# Mutating a minibinder against a Rhizobium VapC toxin

The target is a type II toxin-antitoxin system VapC family toxin from Rhizobium.

Target sequence: MKILLDTPVLLWVAADSVELDEPARRLILDDGNDLYFSAASIWEIGLRGASSFDGPPVDVRMLRRGLLDAGYREVPLRSEHAMAVGDFEDLPVDSFARLLLAQARYEGLLLMTAKPGLIAQKAGILPI

Starting binder sequence: MIEKLLKEAEEFEKKSKKYSEKEREEKLLEIQKKFSQEYGGKSIDDFSIEDKKKMLEFLILIHKLSKKLKIEFYSYFGIIMKALKRKLKEKE

Co-folded model of the target and the binder:
């Protein structure tokens, strides 16, 4: 599977957090799956800080380098993603979450998320 | 450089009982910051196999101490540990 991690999940993986349940952990550890992170998540963490996600301090440059070195693939932000955000304007989630959903849909990725507003969409979602 | 940081972490482990809870937190976070400042922004591939092993040893020790002392572990260190393990495995 091709799996895009939303920003909280990305931070949980990076911290080896207990918030990752065993099914999610198996998917992330399975070498048969391609793991992705968005440039938008890097921007969100850099802009807001990891404390906004109840997380420990994060050097976003080291996080990105470590993800790449660990075999994760980066999804750049493209105009096509930004244009598709309007399709999700009515979702009860913040604009970063809407952008990640738009990126996942456009790029043919499954979005791994714990956000109830995204899980309710069902299509293209890996709920955790 | 990584040898010096590893020895600093080992000395902290030995002396941690002599510090107050606040001093332990300050000291361990300072050690983590030093690693981030010296090695931030570089590719893991820029380091020798010997240095990669010492970096992994350092991060394992810091992770252990953070859990034992209930002090914050920099979240991106977890992914750096995974990346180091992957790169060291590829050399075998």
């Amino acid at each position: 599977m091709k799996i895009l991690l939303d920003t909280p999940v990305l931070l949980w993986v990076a911290a080896d957090s207990v918030e990752l349940d065993e099914p999610a952990r198996r998917l992330i550890l399975d070498d048969g799956n391609d793991l992705y992170f968005s440039a938008a998540s890097i921007w969100e963490i850099g802009l807001r800080g990891a404390s906004s996600f109840d997380g420990p301090p994060v050097d976003v440059r080291m996080l990105r380098r470590g993800l790449l070195d660990a075999g994760y693939r980066e999804v750049p932000l493209r105009s096509e993603h930004a244009m598709a955000v309007g399709d999700f304007e009515d979702l009860p989630v913040d604009s970063f979450a809407r952008l990640l959903l738009a990126q996942a849909r456009y790029e043919g990725l499954l979005l791994m998320t714990a956000k109830p507003g995204l899980i309710a969409q069902k299509a293209g979602i890996l709920p955790i | 450089m990584i040898e010096k940081l590893l020895k600093e972490a080992e000395e902290f482990e030995k002396k941690s009982k002599k510090y107050s809870e606040k001093e332990r937190e300050e000291k361990l976070l300072e050690i983590q910051k030093k690693f981030s400042q010296e090695y931030g922004g570089k590719s893991i591939d820029d380091f020798s196999i010997e240095d990669k092993k010492k970096m992994l040893e350092f991060l394992i020790l810091i992770h252990k101490l953070s859990k034992k002392l209930k002090i914050e572990f920099y979240s991106y260190f977890g992914i750096i540990m995974k990346a180091l393990k992957r790169k060291l495995k590829e050399k075998e």

All structures and binding effects described here are computed predictions, and none come from measurements.

## The binder's fourth helix and nearby loops

The first variant changes the binder's tyrosine 74 to tryptophan, serine 75 to methionine, isoleucine 79 to leucine and arginine 86 to valine. It is predicted to bind less strongly than the starting design, our first baseline. Neither design settles into a reliable position on the target, so contacts cannot explain the difference.

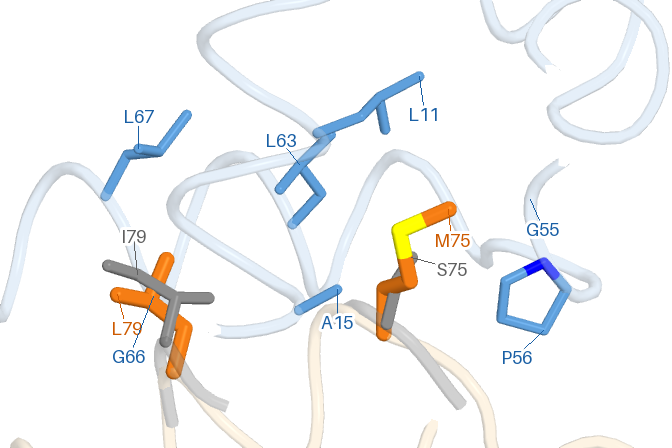
Isoleucine 79 to leucine and serine 75 to methionine with target Leu11, Ala15, Pro56 and Leu67; in all close-ups, old side chains are gray, new ones orange and target residues blue. Only one of the repeated predictions is pictured each time, with dashes for its possible hydrogen bonds; the text counts only contacts that most of the models share.

Mutating glutamate 72 to tyrosine and lysine 87 to phenylalanine is a predicted loss for binding. Aromatic rings replace charges in a loop and in helix 4, but the binder's placement remains uncertain. The starting design stays the baseline.

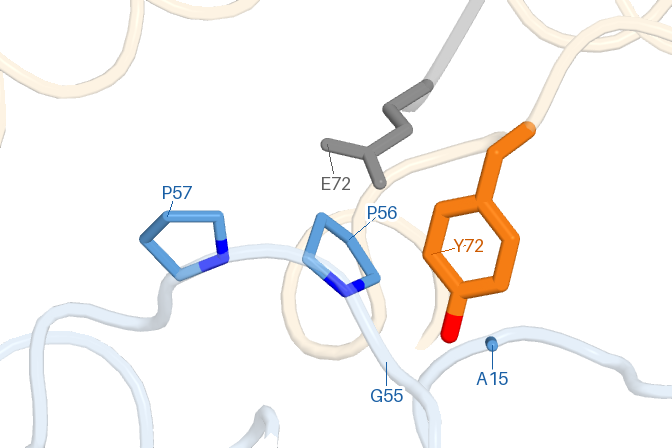
Glutamate 72 to tyrosine, with target Ala15, Pro56 and Pro57.

Judged against the baseline, isoleucine 44 to alanine with glycine 78 to asparagine confers essentially no change in predicted binding. There is still no dependable interface in which to examine the loop or helix mutation, and neither is kept.

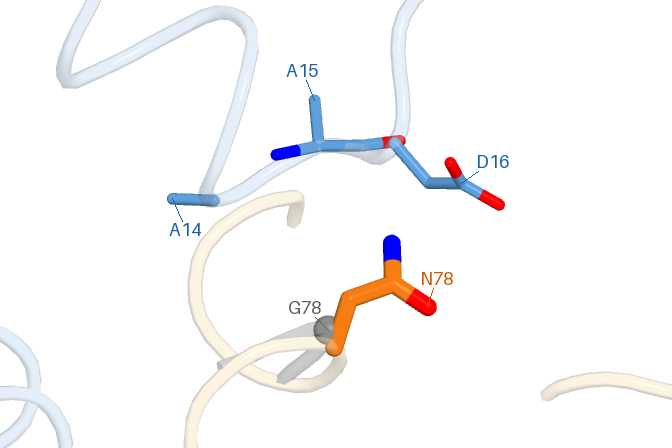
Glycine 78 to asparagine, with target Ala14, Ala15 and Asp16.

Given lysine 42 to isoleucine, serine 75 to lysine, glycine 78 to asparagine and isoleucine 80 to tyrosine, predicted binding rises sharply. A well-defined complex now appears. In helix 4, Tyr80 rests against the target's Met62, Arg65 and Gly66, while Lys75 lies along the target's Ala15 and Pro56. More lightly, Asn78 brushes target Ala14 and Ala15, and the loop's Ile42 brushes target Arg65 and Asp69.

Glycine has no side chain, so the target's Gly66 plausibly leaves room for a broad ring. Losing the binder's own glycine may steady helix 4, although that mutation brought no gain in the previous variant. The credit belongs to the group, and all four mutations enter the new baseline.

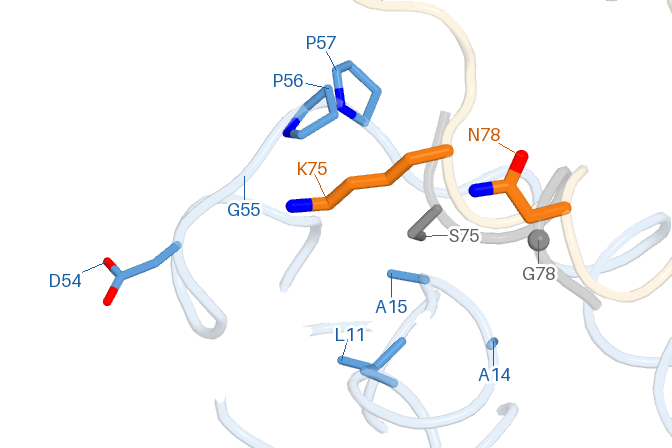
Serine 75 to lysine and glycine 78 to asparagine, with target Ala14, Ala15 and Pro56.

## Around the target's Pro56, Met62 and Asp69

The next variant changes phenylalanine 35 to leucine, isoleucine 42 to proline, glutamate 72 to histidine and phenylalanine 77 to tyrosine. It seems, in the prediction, to bind far less strongly than the baseline, and its placement becomes unreliable. In the baseline, both phenylalanines lean on the target's Met62, Phe77 also meets target Asp59, and Glu72 lies against target Pro56. A new hydroxyl at 77 may disturb the fit, or proline may constrain the loop near target Arg65 and Asp69. These mutations are dropped.

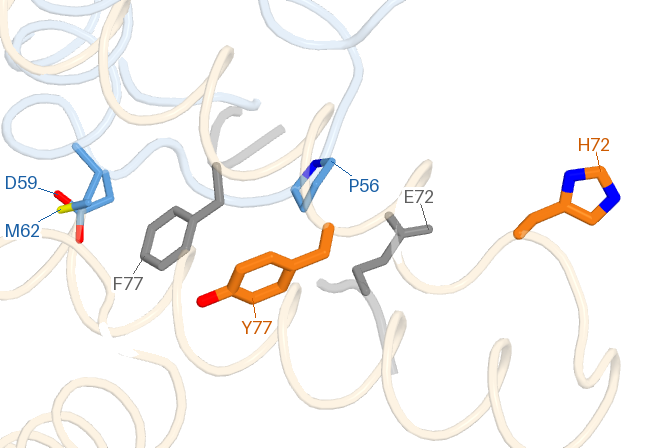
Glutamate 72 to histidine and phenylalanine 77 to tyrosine, overlaid on the baseline pose with target Pro56, Asp59 and Met62.

Isoleucine 44 to alanine with glutamate 72 to aspartate is a predicted gain for binding. Ala44 keeps both the backbone hydrogen bond and the close contact that isoleucine made with the target's Asp69, suggesting that a bulky side chain is unnecessary here. The shorter Asp72 leaves the target's Pro56, and the binder's Phe73 takes up that contact. Rings often sit well against proline.

Elsewhere, Ser43 loses a hydrogen bond to target Asp69, Tyr74 leaves target Asp59, and Lys75 leaves target Pro56, so the contacts do not fully explain the gain. Both mutations are carried forward.

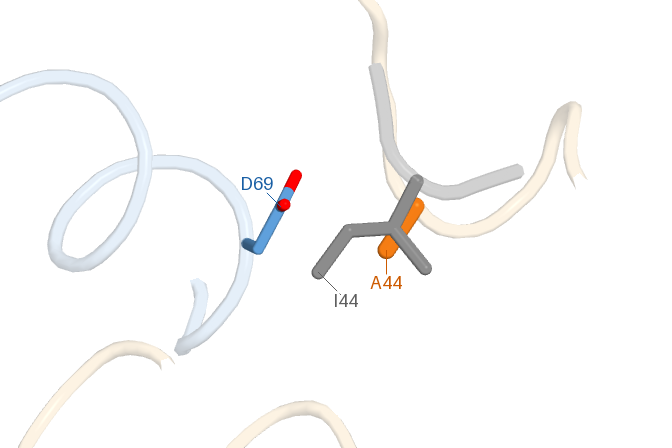
Isoleucine 44 to alanine, with target Asp69.

## The face of helix 4 and its neighbors

Relative to this baseline, isoleucine 79 to alanine with tyrosine 80 to phenylalanine confers greatly diminished predicted binding, and no clear complex forms. The binder's Ile79 normally nestles among the target's Ala14, Gly66, Leu67, Ala70 and Tyr72, with a backbone-to-backbone hydrogen bond to Ala14. Alanine would leave much of that hydrophobic pocket empty. This is a likely cause, though the loss of Tyr80's hydroxyl may also matter.

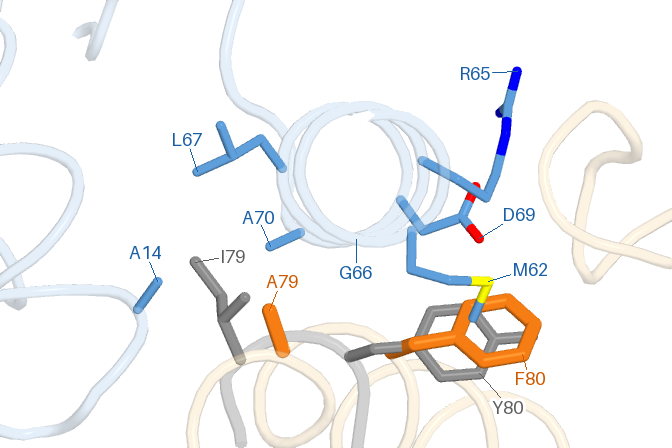
Isoleucine 79 to alanine and tyrosine 80 to phenylalanine, with target Ala14, Met62, Gly66 and Leu67.

With lysine 75 to valine, tyrosine 76 to isoleucine, phenylalanine 77 to asparagine and isoleucine 79 to methionine, predicted binding drops steeply. Tyr76 had covered the target's Leu11, Ala15 and Val58, whereas Ile76 makes no lasting contact. Val75 leaves target Ala15 and only grazes Pro57 and Val58, and Asn77 only skims target Ala14, Met62 and Leu63.

Met79 still reaches the target's Gly66, Leu67 and Tyr72 and adds Val13, but gives up Ala70 and the bond to Ala14. The binder's Phe73 and Ala83 also lose their hold on target Pro56 and Ala70, respectively. This surface appears to need the right shapes as well as hydrophobicity, and the baseline stands.

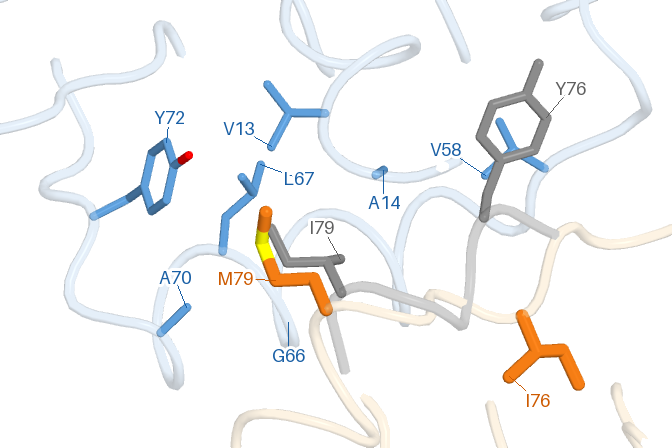
Isoleucine 79 to methionine and tyrosine 76 to isoleucine, with target Val13, Val58, Leu67 and Tyr72.

A variant with serine 36 to aspartate, tyrosine 39 to phenylalanine, lysine 82 to arginine and alanine 83 to serine is expected to bind much less strongly than the baseline. Its position on the target is unresolved. Ser36, in helix 2, had hydrogen-bonded to the target's Asp59, where another aspartate could be repelled. Ala83 had fitted against target Asp69 and Ala70, a spot that may not suit a hydroxyl. The other mutations are chemically milder, affecting Tyr39's faint contact with target Arg65 and Lys82's salt bridge to target Asp16.

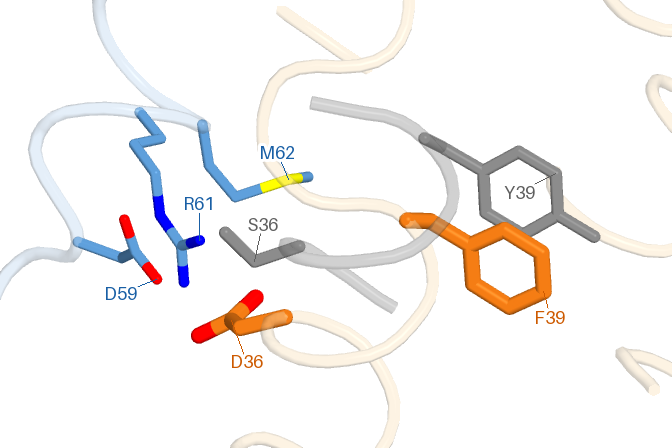
Serine 36 to aspartate and tyrosine 39 to phenylalanine, with target Asp59, Arg61 and Met62.

Tyrosine 76 to phenylalanine with alanine 83 to serine is a large predicted loss for binding, again without a settled complex. One hydroxyl disappears from the ring over the target's Leu11, Ala15 and Val58, and another appears beside target Ala70. Burying a polar group without a partner is costly, which could count against Ser83. However, Tyr76 changes too, so the cause stays open.

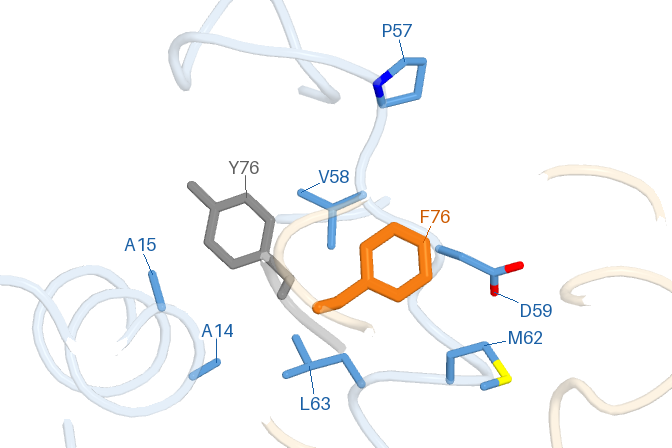
Tyrosine 76 to phenylalanine, with target Ala15, Val58 and Met62.

Compared with the baseline, leucine 59 to alanine, phenylalanine 73 to arginine, phenylalanine 77 to leucine and asparagine 78 to glutamine together confer much weaker predicted binding. The variant cannot be placed reliably. It removes the rings that met the target's Pro56 and Met62, and lengthens the side chain beside target Ala15. The binder's Leu59, in helix 3, had no persistent target contact, so any effect there may act through the fold. None of these mutations is retained.

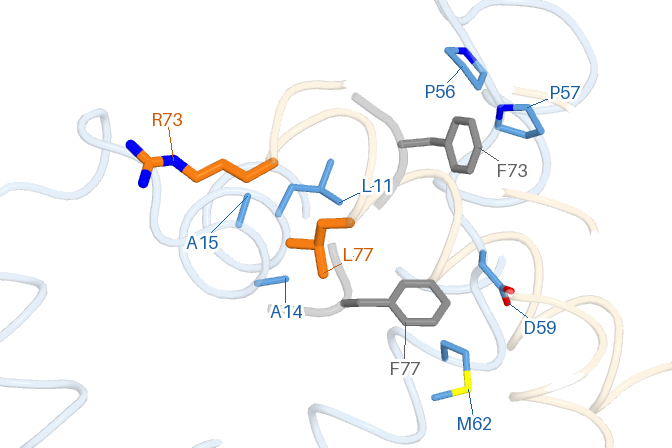
Phenylalanine 73 to arginine and phenylalanine 77 to leucine, overlaid on the baseline pose with target Pro56, Asp59 and Met62.

## Beside the target helix from Arg61 to Ala70

Given phenylalanine 35 to valine and glycine 41 to aspartate, predicted binding rises. Gly41 had no regular partner, but Asp41 forms a salt bridge with the target's Arg61, and neighboring Ile42 gains a backbone hydrogen bond to target Arg65. An acidic loop residue is a reasonable match for these arginines. Val35 only grazes the target's Met62, so the larger ring at 35 is evidently dispensable in this setting. Both mutations join the baseline.

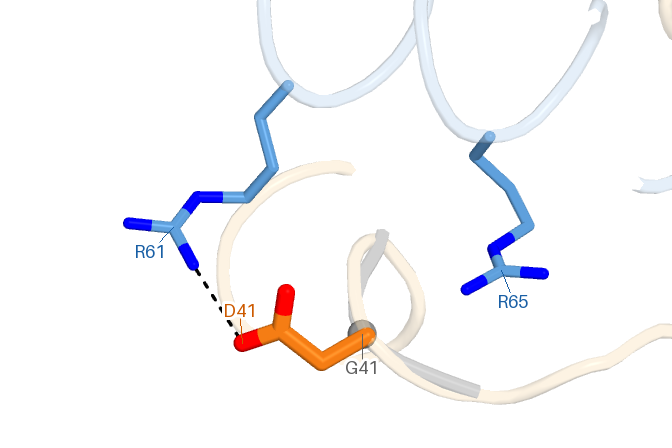
Glycine 41 to aspartate, with target Arg61 and Arg65.

The variant with lysine 52 to leucine and tyrosine 76 to glutamate seems, by prediction, to bind far less strongly than the baseline. No dependable complex remains. Lys52, in helix 3, had no stable contact with the target, which makes position 76 the likelier cause. Glutamate would put a charge on the nonpolar patch formed by target Leu11, Ala15 and Val58.

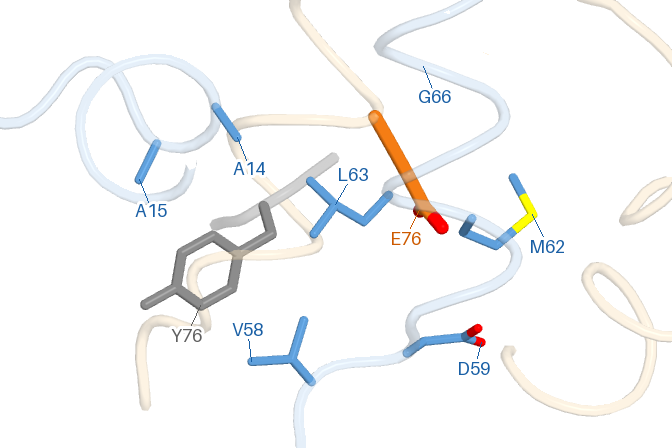
Tyrosine 76 to glutamate, overlaid on the baseline pose with target Ala15, Val58 and Leu63.

Mutating tyrosine 39 to lysine, tyrosine 76 to phenylalanine, isoleucine 79 to alanine and tyrosine 80 to valine is a heavy predicted loss for binding, and leaves the docking uncertain. Ala79 and Val80 both withdraw bulk from around the target's Gly66, while Lys39 could bring a like charge near target Arg65. The mutations at 76 and 79 have each appeared in a weakened variant before, but never alone.

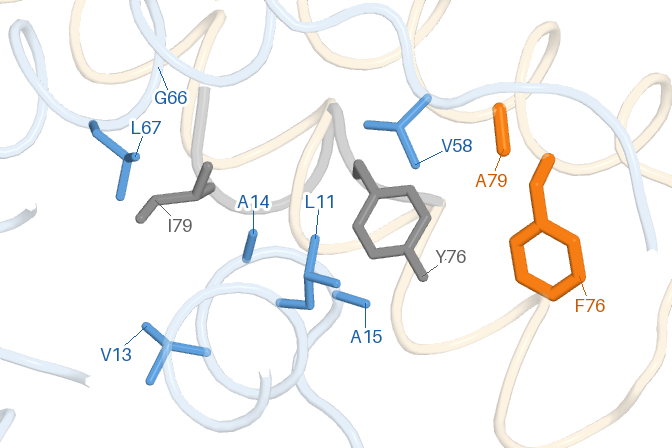
Isoleucine 79 to alanine and tyrosine 76 to phenylalanine, overlaid on the baseline pose with target Leu11, Ala14, Val58 and Leu67.

Set against the baseline, aspartate 41 to tyrosine with alanine 44 to arginine confers sharply diminished predicted binding. Tyrosine cannot keep the salt bridge to the target's Arg61. Arginine at 44 might look suited to target Asp69, but the existing hydrogen bond comes from the backbone, and a long cationic side chain could upset the loop near the target's arginines. With no trustworthy placement for this variant, that remains an inference.

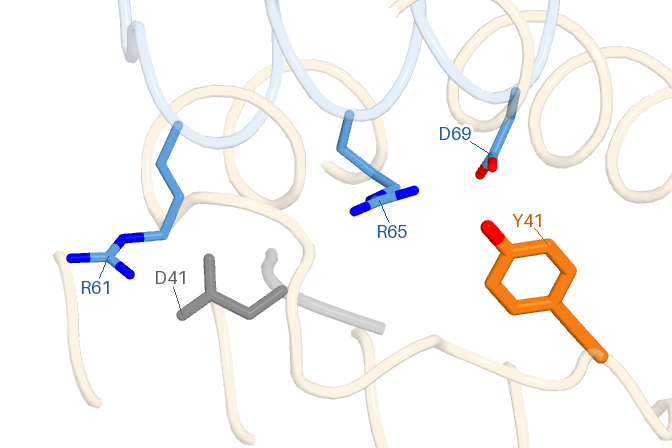
Aspartate 41 to tyrosine, overlaid on the baseline pose with target Arg61, Arg65 and Asp69.

With serine 36 to aspartate, alanine 44 to valine, tyrosine 80 to methionine and arginine 86 to lysine, predicted binding falls a long way and the complex loses definition. Asp36 again risks repulsion from the target's Asp59, and Met80 offers no flat ring to target Met62, Arg65 and Gly66. Lysine may also fail to reproduce Arg86's salt bridge to target Asp31. Size alone is a weak argument against Val44, since isoleucine once made the same contacts as alanine there.

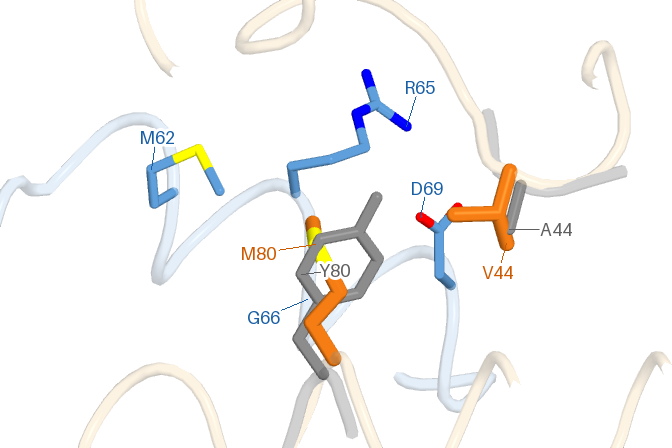
Tyrosine 80 to methionine and alanine 44 to valine, with target Met62, Arg65, Gly66 and Asp69.

A variant carrying glycine 40 to glutamate, tyrosine 76 to valine, isoleucine 79 to arginine and lysine 87 to tyrosine is modelled as binding much less strongly than the baseline. It has no convincing position on the target. Arg79 would drive a charge into the pocket by target Leu67, and Val76 would cover less of the neighboring nonpolar patch. Gly40's backbone bond to target Arg65 and Lys87's contact with target Asp69 are also at stake. The baseline is unchanged.

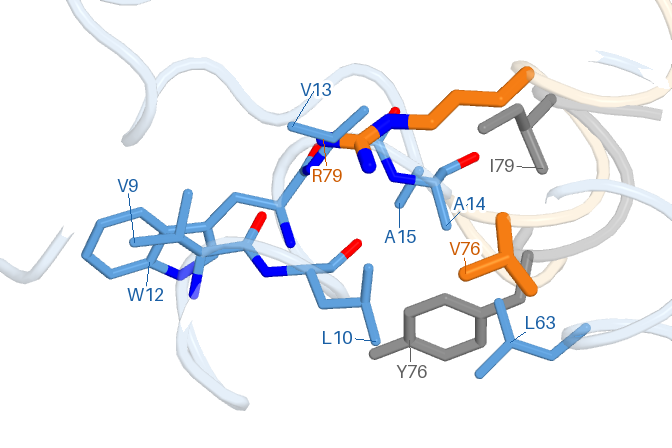
Isoleucine 79 to arginine and tyrosine 76 to valine, overlaid on the baseline pose with target Val13, Ala14, Ala15 and Leu63.

## The rim near the target's Ala15, Pro56 and Arg61

Glutamine 37 to asparagine, histidine 63 to tyrosine, phenylalanine 73 to arginine and tyrosine 74 to phenylalanine together make a predicted gain for binding. Asn37, in helix 2, hydrogen-bonds to the target's Arg61, which Gln37 did not, while Asp41 loses its salt bridge to that arginine. Arg73 gives up target Pro56 and just reaches Pro57. Positions 63 and 74 have no consistent target contact before or after.

In helix 4, Tyr76 now also meets the target's Ala14, and Lys82 lies closely against target Asp16. The gain may reflect this snugger seating, though no single mutation can be credited. Arg73 also appeared in a much weaker variant, a reminder that a poor combination does not rule out each of its members. All four mutations are carried forward.

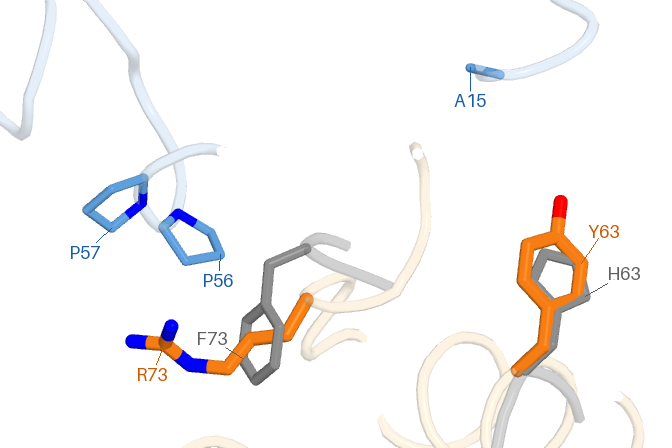
Phenylalanine 73 to arginine and histidine 63 to tyrosine, with target Ala15, Pro56 and Pro57.

Judged against this baseline, glycine 40 to tyrosine, lysine 75 to methionine, asparagine 78 to alanine and lysine 87 to glutamine confer diminished predicted binding. Yet several contacts are gained. Tyr40 keeps the backbone bond to the target's Arg65 and adds contact with Arg61. Met75 and Ala78 both stay on target Ala15, and Met75 also reaches Pro56. Gln32 hydrogen-bonds to target Asp59, Arg73 settles against target Pro57, and Tyr80 extends to target Asp69.

On the other side, Gln87 keeps its hydrogen bond to the backbone of target Asp69 but no longer lies against that residue, and Ile79 loses target Tyr72. A looser pocket and the removal of positive charges facing an acidic rim may outweigh the additions, although the contacts do not settle the matter. The variant is set aside.

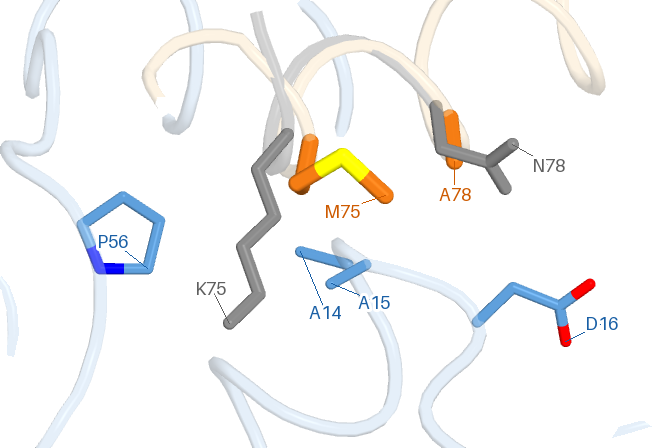
Lysine 75 to methionine and asparagine 78 to alanine, with target Ala15, Asp16 and Pro56.

## The whole interface

The best design overall is the baseline that gained Asn37, Tyr63, Arg73 and Phe74. It also carries Val35, Asp41, Ile42, Ala44, Asp72, Lys75, Asn78 and Tyr80 from earlier variants. It is predicted to bind far more strongly than the starting design, with a confidently modelled interface.

Final binder sequence: MIEKLLKEAEEFEKKSKKYSEKEREEKLLEIQKKVSNEYGDISADDFSIEDKKKMLEFLILIYKLSKKLKIDRFKYFNIYMKALKRKLKEKE

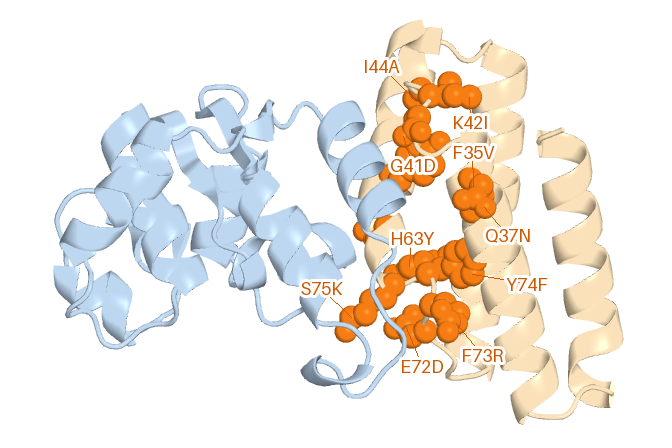
The whole final complex, with the target pale blue, the binder pale orange and side chains that differ from the start as orange spheres.

The predictions favor a hydrophobic center on the binder's helix 4. Ile79 fills the pocket lined by the target's Ala14, Gly66, Leu67, Ala70 and Tyr72. Tyr76 covers target Leu11, Ala14, Ala15 and Val58, Phe77 meets target Met62, and Tyr80 spans target Met62, Arg65 and Gly66. A small, nonpolar Ala83 suits the close approach to target Ala70. Every variant that replaces one of these residues in the docked binder is predicted to bind far more weakly, though always with other mutations present.

Around this center, the predictions favor polar partners. Lys82 pairs with the target's Asp16, Arg86 and Lys87 bond to the target backbone at Ala70 and Asp69, and Lys75 and Asn78 flank target Ala15. On helix 2, the short, neutral Ser36 and Asn37 hydrogen-bond to target Asp59 and Arg61. The following loop uses its backbone, at Gly40, Ile42 and Ala44, to hold target Arg65 and Asp69.

The predictions argue against charged or smaller side chains at binder positions 76 and 79, losing the rings at 77 and 80, an acid at 36 facing the target's Asp59, and serine at 83. They also disfavor adding contacts at the rim at the expense of the fit around Ile79.